# Mutations in a minibinder against lysine/ornithine N-monooxygenase

The target was a bacterial lysine/ornithine N-monooxygenase.

Target sequence: MIADKGRWRARAVLSTTGTWRHPFIPAYPGATDFKGQQIHSANYVSADEFAGQRVAIVGGGNSGAQILAEVSTVAETVWVTPQPPIFLADDVDGHVLFQRATARALGKDDGSPAGGLGDIVMVPPVKDARDRGALGSVRPFSRFHAQGVIWQDGTSSDLDAVIWCTGFRPALDHLRDLDVVTPDGQVEVKDGQSLKQPRLWLAGYGNWTGAASATLLGAGRTARDIIPRLVESLR

Starting binder: MISLKDMFILIEEALKEMTNINSFSLALEVVEVIIEQKRKGYTEEQFQKALKKVEEVFEKQMNKVFYGKNRFR

Computed backbone of the complex, before any changes:
């Protein structure tokens, strides 16, 4: 009740649909012609269902690397990434990465190697995949056909499945009738108020509505900051 | 400026849902909020208490982020 009530209060102001909970699958020509399986990483359960198959893993982040590491033990894989993936050193775990990123944000870390949150943490399954030579990647294909994909150079590969490790988008579909969502999936705001629809106020979408506004307290604080301005605007 | 009491609540609420790889960045967003509070008037003692709280809560969640069954969701 208390957690739901506080979360509801944030949602009641602006509907905090969760900025990272809407699976994103990029559009490719021919995707509906492809006869094989397509799943998003959010629906991935285990590598065993892909045993003996030819599987493309799409996405060069931690989810892509970890799913590739598992699936490559039982299937023939191709790893598709927009750029060559970046692997962190073997002794860098999430704790070390957090400490480094915090130190940089504070201006205390000068001269340290580059490497950020989006780079791949070498967890044991990923290290094992490296040792097997499974972490090679190729650039994106141009389109699907019925049995697989066609690469940018015009060659093709047959595939049984594609696993999309391509992340999430903000869920903003409920705002479509207001014509306030930009082509890149954002809403232009000033202090939480939509620039295009003055009666619309937004909280709980993270950076562009307040750094921690996706949390219970952050959304509540954002609403407290907005309400005096909302009342003033109604006079 | 966020009071230290409210900051501790924010930290716990933000990081309790950090159970998957896609939510790992929430800890860094909270650090950015804390950095902003230093500009807005946190004493060095308040600032360090807030950072220590983030580290403590983050460590409790770390295994969920990298090894939990929901880490891809």
């Amino acid at each position: 009740m208390i957690a739901d009530k506080g979360r509801w209060r944030a949602r009641a102001v602006l509907s905090t649909t969760g900025t990272w909970r809407h699976p994103f699958i990029p559009a490719y020509p021919g995707a509906t012609d492809f006869k094989g399986q397509q799943i998003h990483s959010a629906n991935y359960v285990s590598a065993d269902e892909f045993a003996g198959q030819r599987v493309a893993i799409v996405g060069g982040g931690n989810s892509g690397a970890q799913i590739l590491a598992e699936v490559s033990t039982v299937a023939e894989t191709v790893w598709v990434t927009p750029q060559p993936p970046i692997f962190l050193a073997d002794d860098v775990d999430g704790h070390v990465l957090f400490q480094r990123a915090t130190a940089r944000a504070l201006g205390k870390d000068d001269g340290s190697p580059a490497g950020g949150l989006g780079d791949i943490v070498m967890v044991p399954p990923v290290k094992d995949a490296r040792d097997r030579g499974a972490l090679g990647s190729v650039r994106p294909f141009s389109r699907f056909h019925a049995q697989g994909v066609i690469w940018q150079d015009g060659t093709s590969s047959d595939l049984d499945a594609v696993i999309w490790c391509t992340g999430f988008r903000p869920a903003l579909d409920h705002l479509r009738d207001l014509d306030v969502v930009t082509p890149d999936g954002q809403v232009e705001v000033k202090d939480g108020q939509s620039l295009k629809q003055p009666r619309l106020w937004l909280a709980g979408y993270g950076n562009w509505t307040g750094a921690a506004s996706a949390t219970l307290l952050g959304a509540g604080r954002t609403a407290r900051d907005i309400i005096p301005r909302l009342v003033e605007s109604l006079r | 400026m966020i009071s230290l009491k409210d900051m501790f609540i924010l930290i716990e609420e933000a990081l309790k849902e950090m159970t998957n790889i896609n939510s790992f960045s929430l800890a860094l967003e909270v650090v950015e909020v804390i950095i902003e509070q230093k500009r807005k008037g946190y004493t060095e003692e308040q600032f360090q208490k807030a950072l220590k709280k983030v580290e403590e809560v983050f460590e409790k969640q770390m295994n969920k982020v990298f090894y939990g069954k929901n880490r891809f969701r």

Nothing was measured at the bench: all structures and effects on binding were computed.

## 1. Glu13 to His

Putting Glu13 to His into the starting binder lowered its predicted affinity. The glutamate, on helix 1, had only grazed the target's Leu216, yet the histidine mutant could not be placed reliably. So faint a contact did not explain the loss. Glu13 stayed.

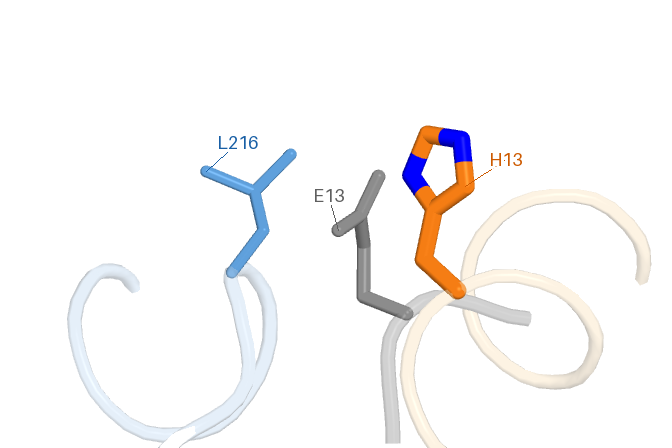
Glu13 to His near target Leu216, with the old side chain in gray, the new one in orange and the target in blue. These views use one predicted model apiece and draw its polar contacts as dashes; the discussion ignores those that don't recur across predictions.

## 2. Asn20 to Leu

Against the starting design, Asn20 to Leu came out better in the prediction. This loop asparagine had no consistent partner, whereas leucine lay against the target's Asn62 and Ser63. The binder also shifted: its Ile21 left Asn62, and its Phe24 exchanged the target's Gly94 and Leu97 for Arg100, Ala101 and Arg104. The gain could have come from the added packing, the new seating or both. Leu20 was carried forward.

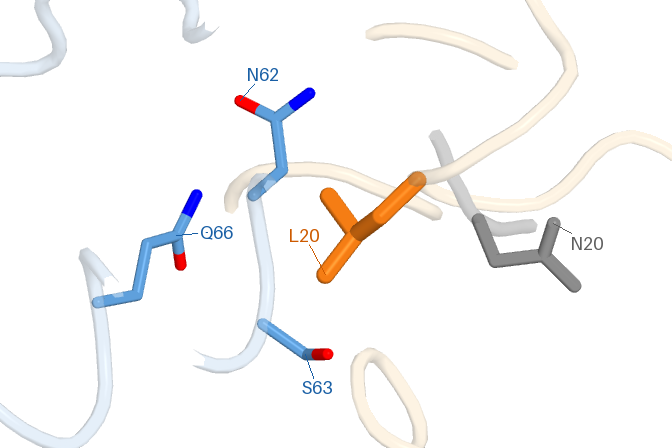
Asn20 to Leu beside target Asn62, Ser63 and Gln66, with the old binder laid onto the new pose.

## 3. Glu32 to Trp

According to the prediction, the Glu32 to Trp mutant bound less well than the best design so far. Glu32, on helix 2, had just brushed the target's Ala105, and with tryptophan the binding mode became uncertain. The bulky indole may have been hard to accommodate at this edge, and it was not kept.

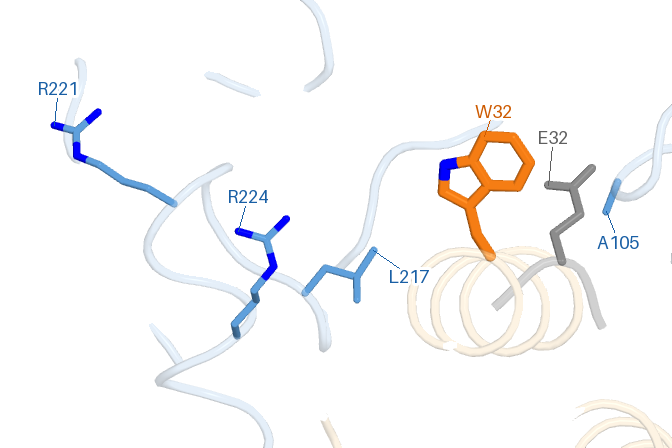
Glu32 to Trp with target Ala105, Leu217, Arg221 and Arg224.

## 4. Ile35 to Tyr

When Ile35 to Tyr went into the binder, predicted affinity fell sharply. From helix 2, isoleucine had nestled against Ala105 and Leu106 on a target helix; the tyrosine mutant had no convincing position on the target. That small nonpolar patch probably suited a compact aliphatic group better than a long ring tipped with a hydroxyl. Ile35 was retained.

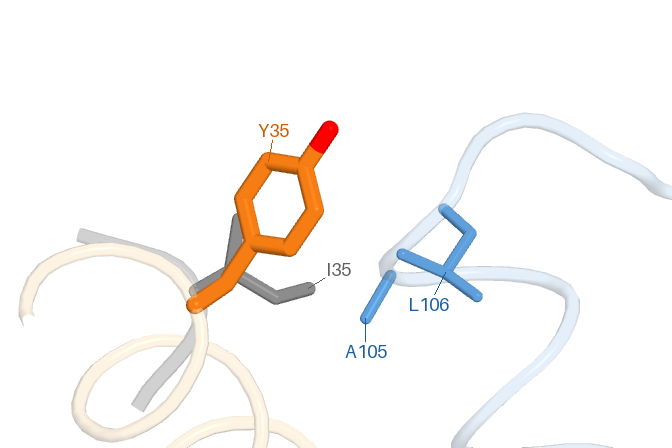
Ile35 to Tyr with target Ala105 and Leu106.

## 5. Arg71 to Lys

Set against the best design so far, Arg71 to Lys was computed to be far worse. In the binder's C-terminal loop, arginine had hydrogen-bonded to the target's Gln66 and formed a salt bridge with Glu70. Lysine preserved the charge but gave no trustworthy complex. Charge alone was apparently insufficient, perhaps because lysine lacks arginine's planar array of hydrogen-bond donors. Arg71 stayed.

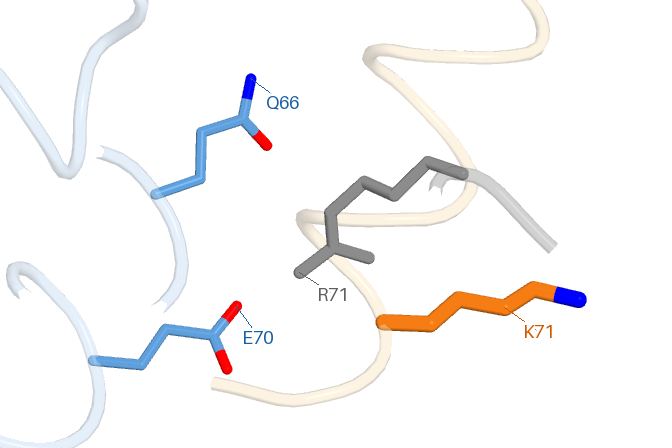
Arg71 to Lys near target Gln66 and Glu70, with the mutant laid onto the earlier design's pose.

## 6. Leu51 to Phe

The prediction had the Leu51 to Phe mutant binding more weakly than the best design so far. Leu51, on helix 3, had made only glancing contact with the target's Phe98, and the mutant's placement was doubtful. A rigid ring might have disturbed the binder's own helix packing, though the contacts did not establish a cause. Leucine was kept.

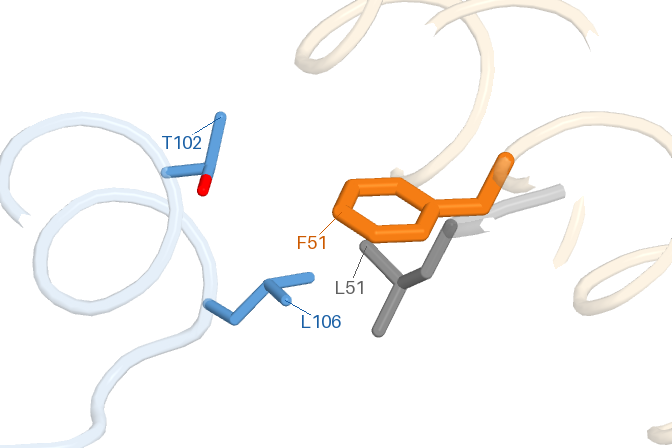
Leu51 to Phe with target Thr102 and Leu106.

## 7. Ser23 to Arg

Introducing Ser23 to Arg reduced the modelled affinity. This helix 2 serine had no lasting contact with the target, and arginine left the complex poorly defined. With no serine interaction to lose, the cause was unclear, although a long, charged side chain may have lacked room. Ser23 remained.

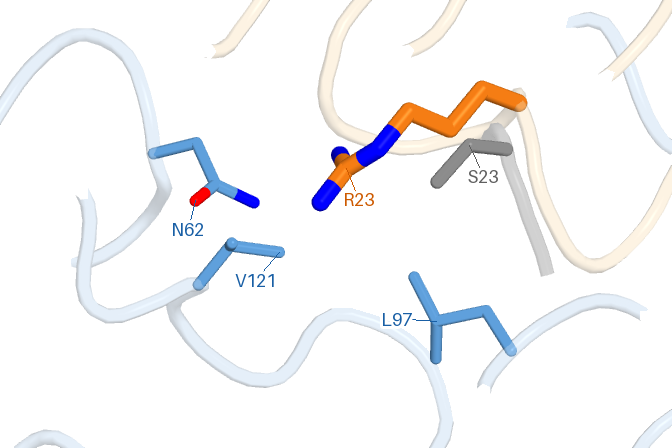
Ser23 to Arg near target Asn62, Leu97 and Val121, with the mutant laid onto the earlier design's pose.

## 8. Met62 to Phe

Compared with the best design so far, Met62 to Phe was predicted to be far better. From helix 3, methionine had rested only on the target's Gly94. Phenylalanine kept that contact and also reached Asp93, Leu97 and Val121, while the binder's Phe24 traded target Leu117 for Ala114. Glycine leaves a helix backbone exposed, and a flat ring probably covered this spot and its nonpolar neighbours more fully than flexible methionine had. Phe62 joined Leu20.

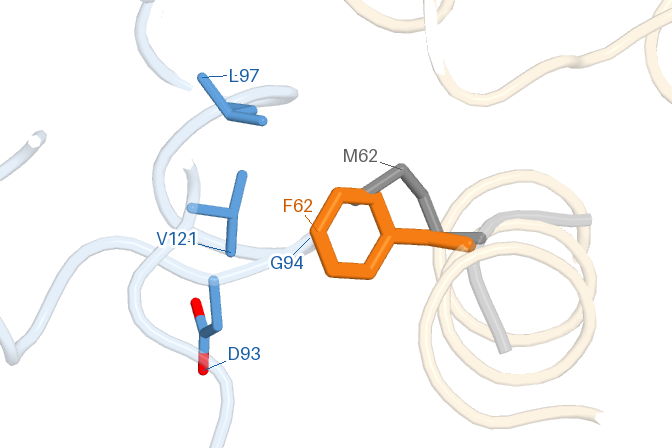
Met62 to Phe with target Asp93, Gly94, Leu97 and Val121.

## 9. Glu55 to Asp

By the prediction, the Glu55 to Asp mutant bound about as well as the best design so far. At this helix 3 position, both acids hydrogen-bonded to the target's His95 and leaned on Phe98, so the shorter reach seemed adequate. The binder's Glu59 came near the like-charged target Asp93 without an evident net penalty. Glu55 was retained.

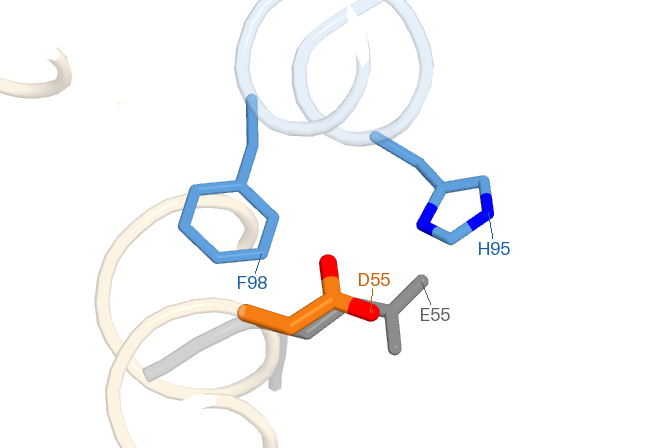
Glu55 to Asp with target His95 and Phe98.

## 10. Ile21 to Asp

Putting Ile21 to Asp into the binder raised its predicted affinity. The loop isoleucine had lain against the target's Leu117. Aspartate instead hydrogen-bonded to the backbone of target Asn62 and Ser63 and to the Ser63 side chain. Those residues begin a helix, where free backbone NH groups typically welcome a carboxylate, and this likely explained the gain. The binder's Leu20 also reached target Gln66, while its Glu29 left target Ala211. Asp21 was carried forward.

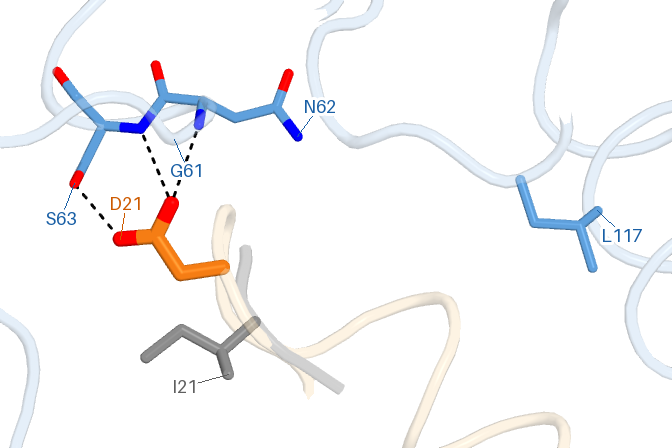
Ile21 to Asp with target Gly61, Asn62, Ser63 and Leu117.

## 11. Phe62 to Asn

Next to the best design so far, Phe62 to Asn was modelled as far worse. Where the ring had spanned the target's Asp93, Gly94, Leu97 and Val121, asparagine scarcely reached Gly94. The binder moved, breaking the backbone hydrogen bond from its Leu20 to target Asn62 and parting its Val31 from target Phe98; its Phe24 swapped target Arg104 for Leu97. A small polar group apparently could not cover the patch or keep the binder seated as before. Phe62 stayed.

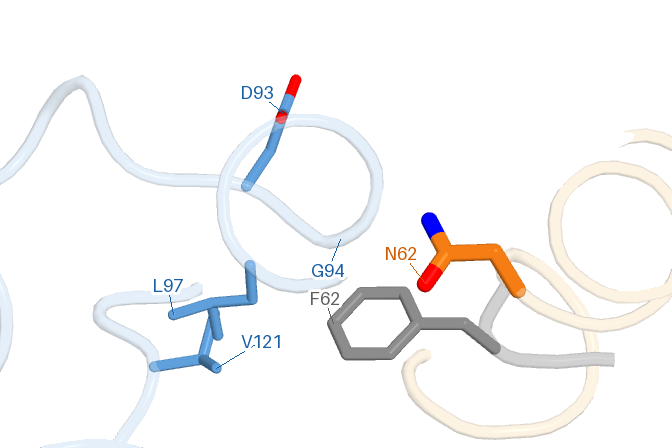
Phe62 to Asn with target Asp93, Gly94, Leu97 and Val121.

## 12. Val31 to His

According to the prediction, the Val31 to His mutant bound much like the best design so far. On helix 2, valine had met the target's Phe98, Thr102 and Ala105. Histidine preserved these contacts, added Ala101 and hydrogen-bonded to Thr102. The cost of taking a polar ring out of water may have cancelled those additions. Val31 was kept.

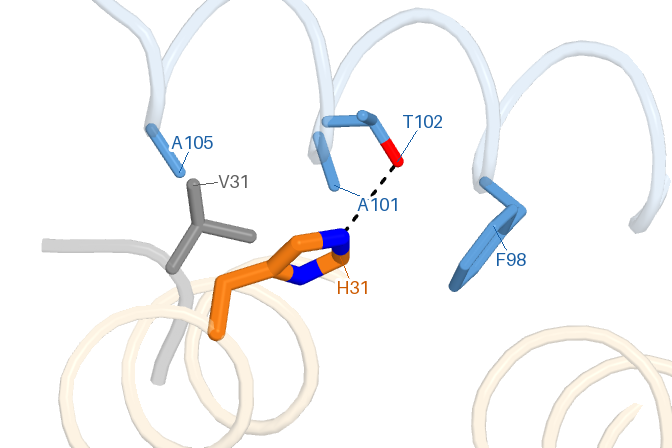
Val31 to His with target Phe98, Ala101, Thr102 and Ala105.

## 13. Arg71 to Gln

With Arg71 to Gln in the binder, predicted affinity held. Glutamine gave up the salt bridge to the target's Glu70 but still hydrogen-bonded to Gln66. Taken with the lysine result, this suggested that hydrogen-bonding geometry mattered more than charge. However, lysine had been tried before Phe62 and Asp21 were added, and they may have made the binder more tolerant. Arg71 remained.

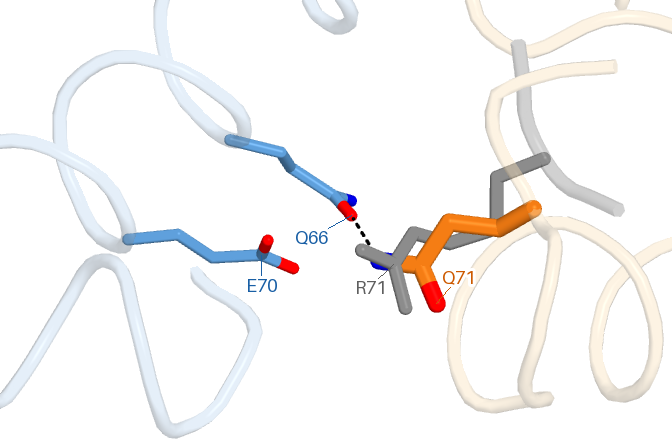
Arg71 to Gln with target Gln66 and Glu70.

## 14. Phe72 to Asp

Against the best design so far, Phe72 to Asp was computed to be roughly equivalent. This C-terminal loop ring had sat among the target's Tyr44, Ser63, Gln66 and Ile67, whereas aspartate found no stable partner. The contacts did not explain why so much packing was dispensable; perhaps the tail was only loosely held. The mutation was not adopted.

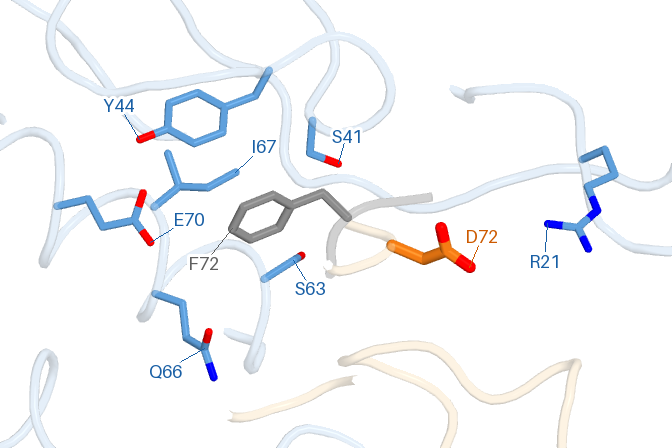
Phe72 to Asp with target residues including Tyr44, Ser63, Gln66 and Ile67.

## 15. Glu17 to Ser

The prediction put the Glu17 to Ser mutant about level with the best design so far. On helix 1, glutamate had skimmed the target's Thr19, and serine was just as marginal against Arg21. The binder's Arg73 gained a backbone hydrogen bond to that same target arginine, with no clear benefit. The position looked peripheral, and Glu17 stayed.

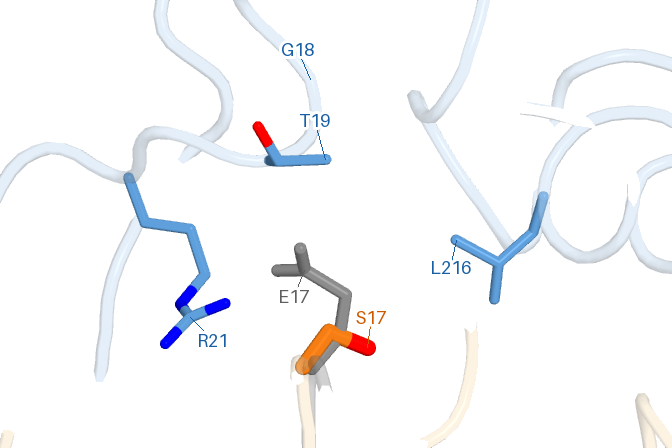
Glu17 to Ser with target Gly18, Thr19, Arg21 and Leu216.

## 16. Phe72 to Ile

Introducing Phe72 to Ile left the expected affinity about where it was. The ring's contacts with the target's Tyr44, Ser63, Gln66 and Ile67 gave way to a light touch on Ala42 and Tyr44. A new salt bridge from the binder's Arg73 to target Glu70 may have compensated, but since aspartate was also tolerated, the simpler inference was that the ring contributed little. Phe72 was left in place.

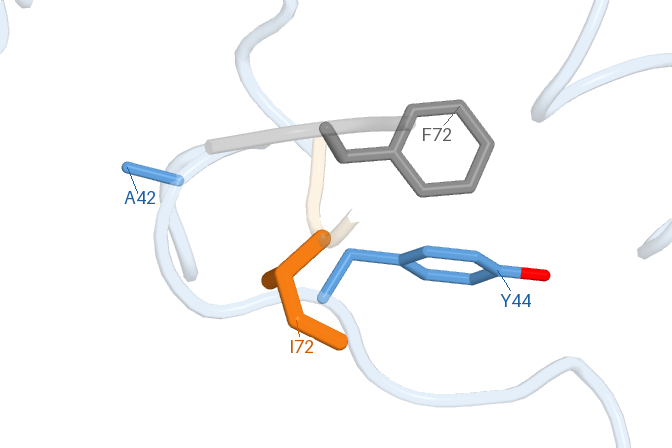
Phe72 to Ile near target Ala42 and Tyr44, with the old binder laid onto the new pose.

## 17. Asp21 to Glu

Compared with the best design so far, Asp21 to Glu was a predicted near tie. Glutamate reproduced the hydrogen bonds to the target's Asn62 and Ser63 backbone and the Ser63 side chain, suggesting that the carboxylate mattered more than chain length. Elsewhere, the binder's Leu10 met target Leu216, its Glu55 hydrogen-bonded to target Gln99, and its Leu20 left target Gln66. Asp21 was retained.

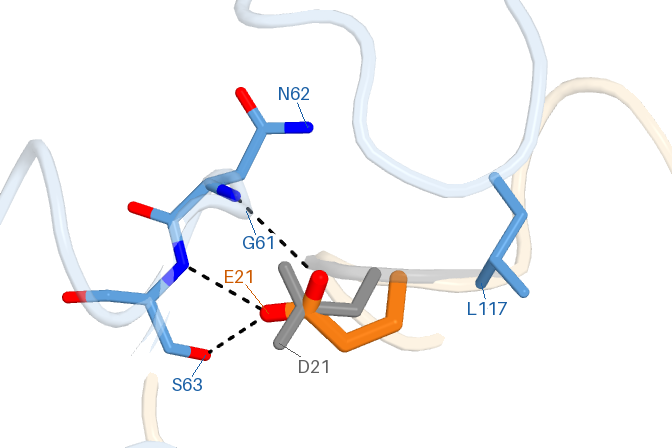
Asp21 to Glu with target Gly61, Asn62, Ser63 and Leu117.

## 18. Phe66 to Thr

According to the prediction, the Phe66 to Thr mutant bound worse than the best design so far. From helix 3, phenylalanine had covered the target's Asn62, Val121 and Val123; threonine offered only a backbone hydrogen bond to target Gln66. That bond probably could not repay the lost nonpolar packing against the valines. Phe66 stayed.

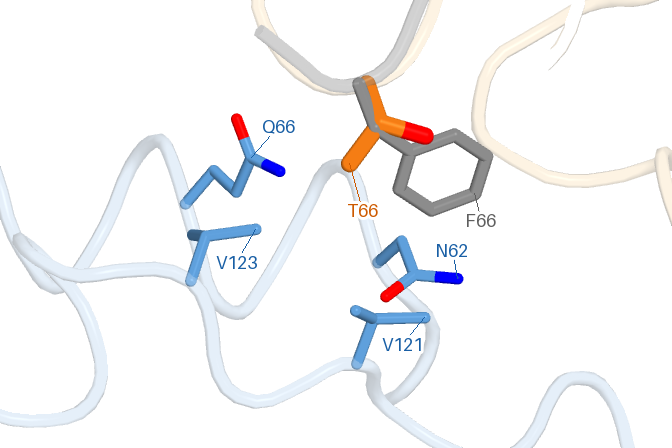
Phe66 to Thr with target Asn62, Gln66, Val121 and Val123.

## The final design and what the predictions favored

The best design overall combined Asn20 to Leu, Ile21 to Asp and Met62 to Phe. It was predicted to bind far better than the start, with a confidently modelled interface.

Final binder: MISLKDMFILIEEALKEMTLDNSFSLALEVVEVIIEQKRKGYTEEQFQKALKKVEEVFEKQFNKVFYGKNRFR

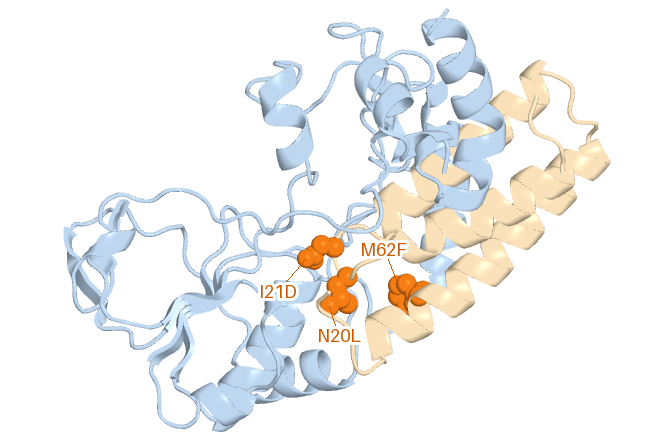
The whole final complex, with the target in pale blue, the binder in pale orange and the side chains that differ from the start as orange spheres.

The predictions favored nonpolar packing along the target helix running from Gly94 to Leu106 and over the nearby Val121 and Val123. Phenylalanine was preferred at binder positions 62 and 66, and isoleucine at 35. The binder's Phe24, Leu28, Val54 and Phe58 lined the same helix but were never varied.

Around the target's Asn62 and Ser63, they favored leucine at binder position 20 and a carboxylate, either Asp or Glu, at 21. Binder position 71 did well with Arg or Gln, each hydrogen-bonded to target Gln66. Binder positions 17, 31, 55 and 72 tolerated the substitutions tried, so contacts gained or lost were not a sufficient guide.

The changes to avoid, on these predictions, were small polar residues at binder positions 62 and 66, tyrosine at 35 and lysine at 71. Positions with little target contact were not free to vary either: histidine at 13, arginine at 23, tryptophan at 32 and phenylalanine at 51 each added bulk and weakened predicted binding.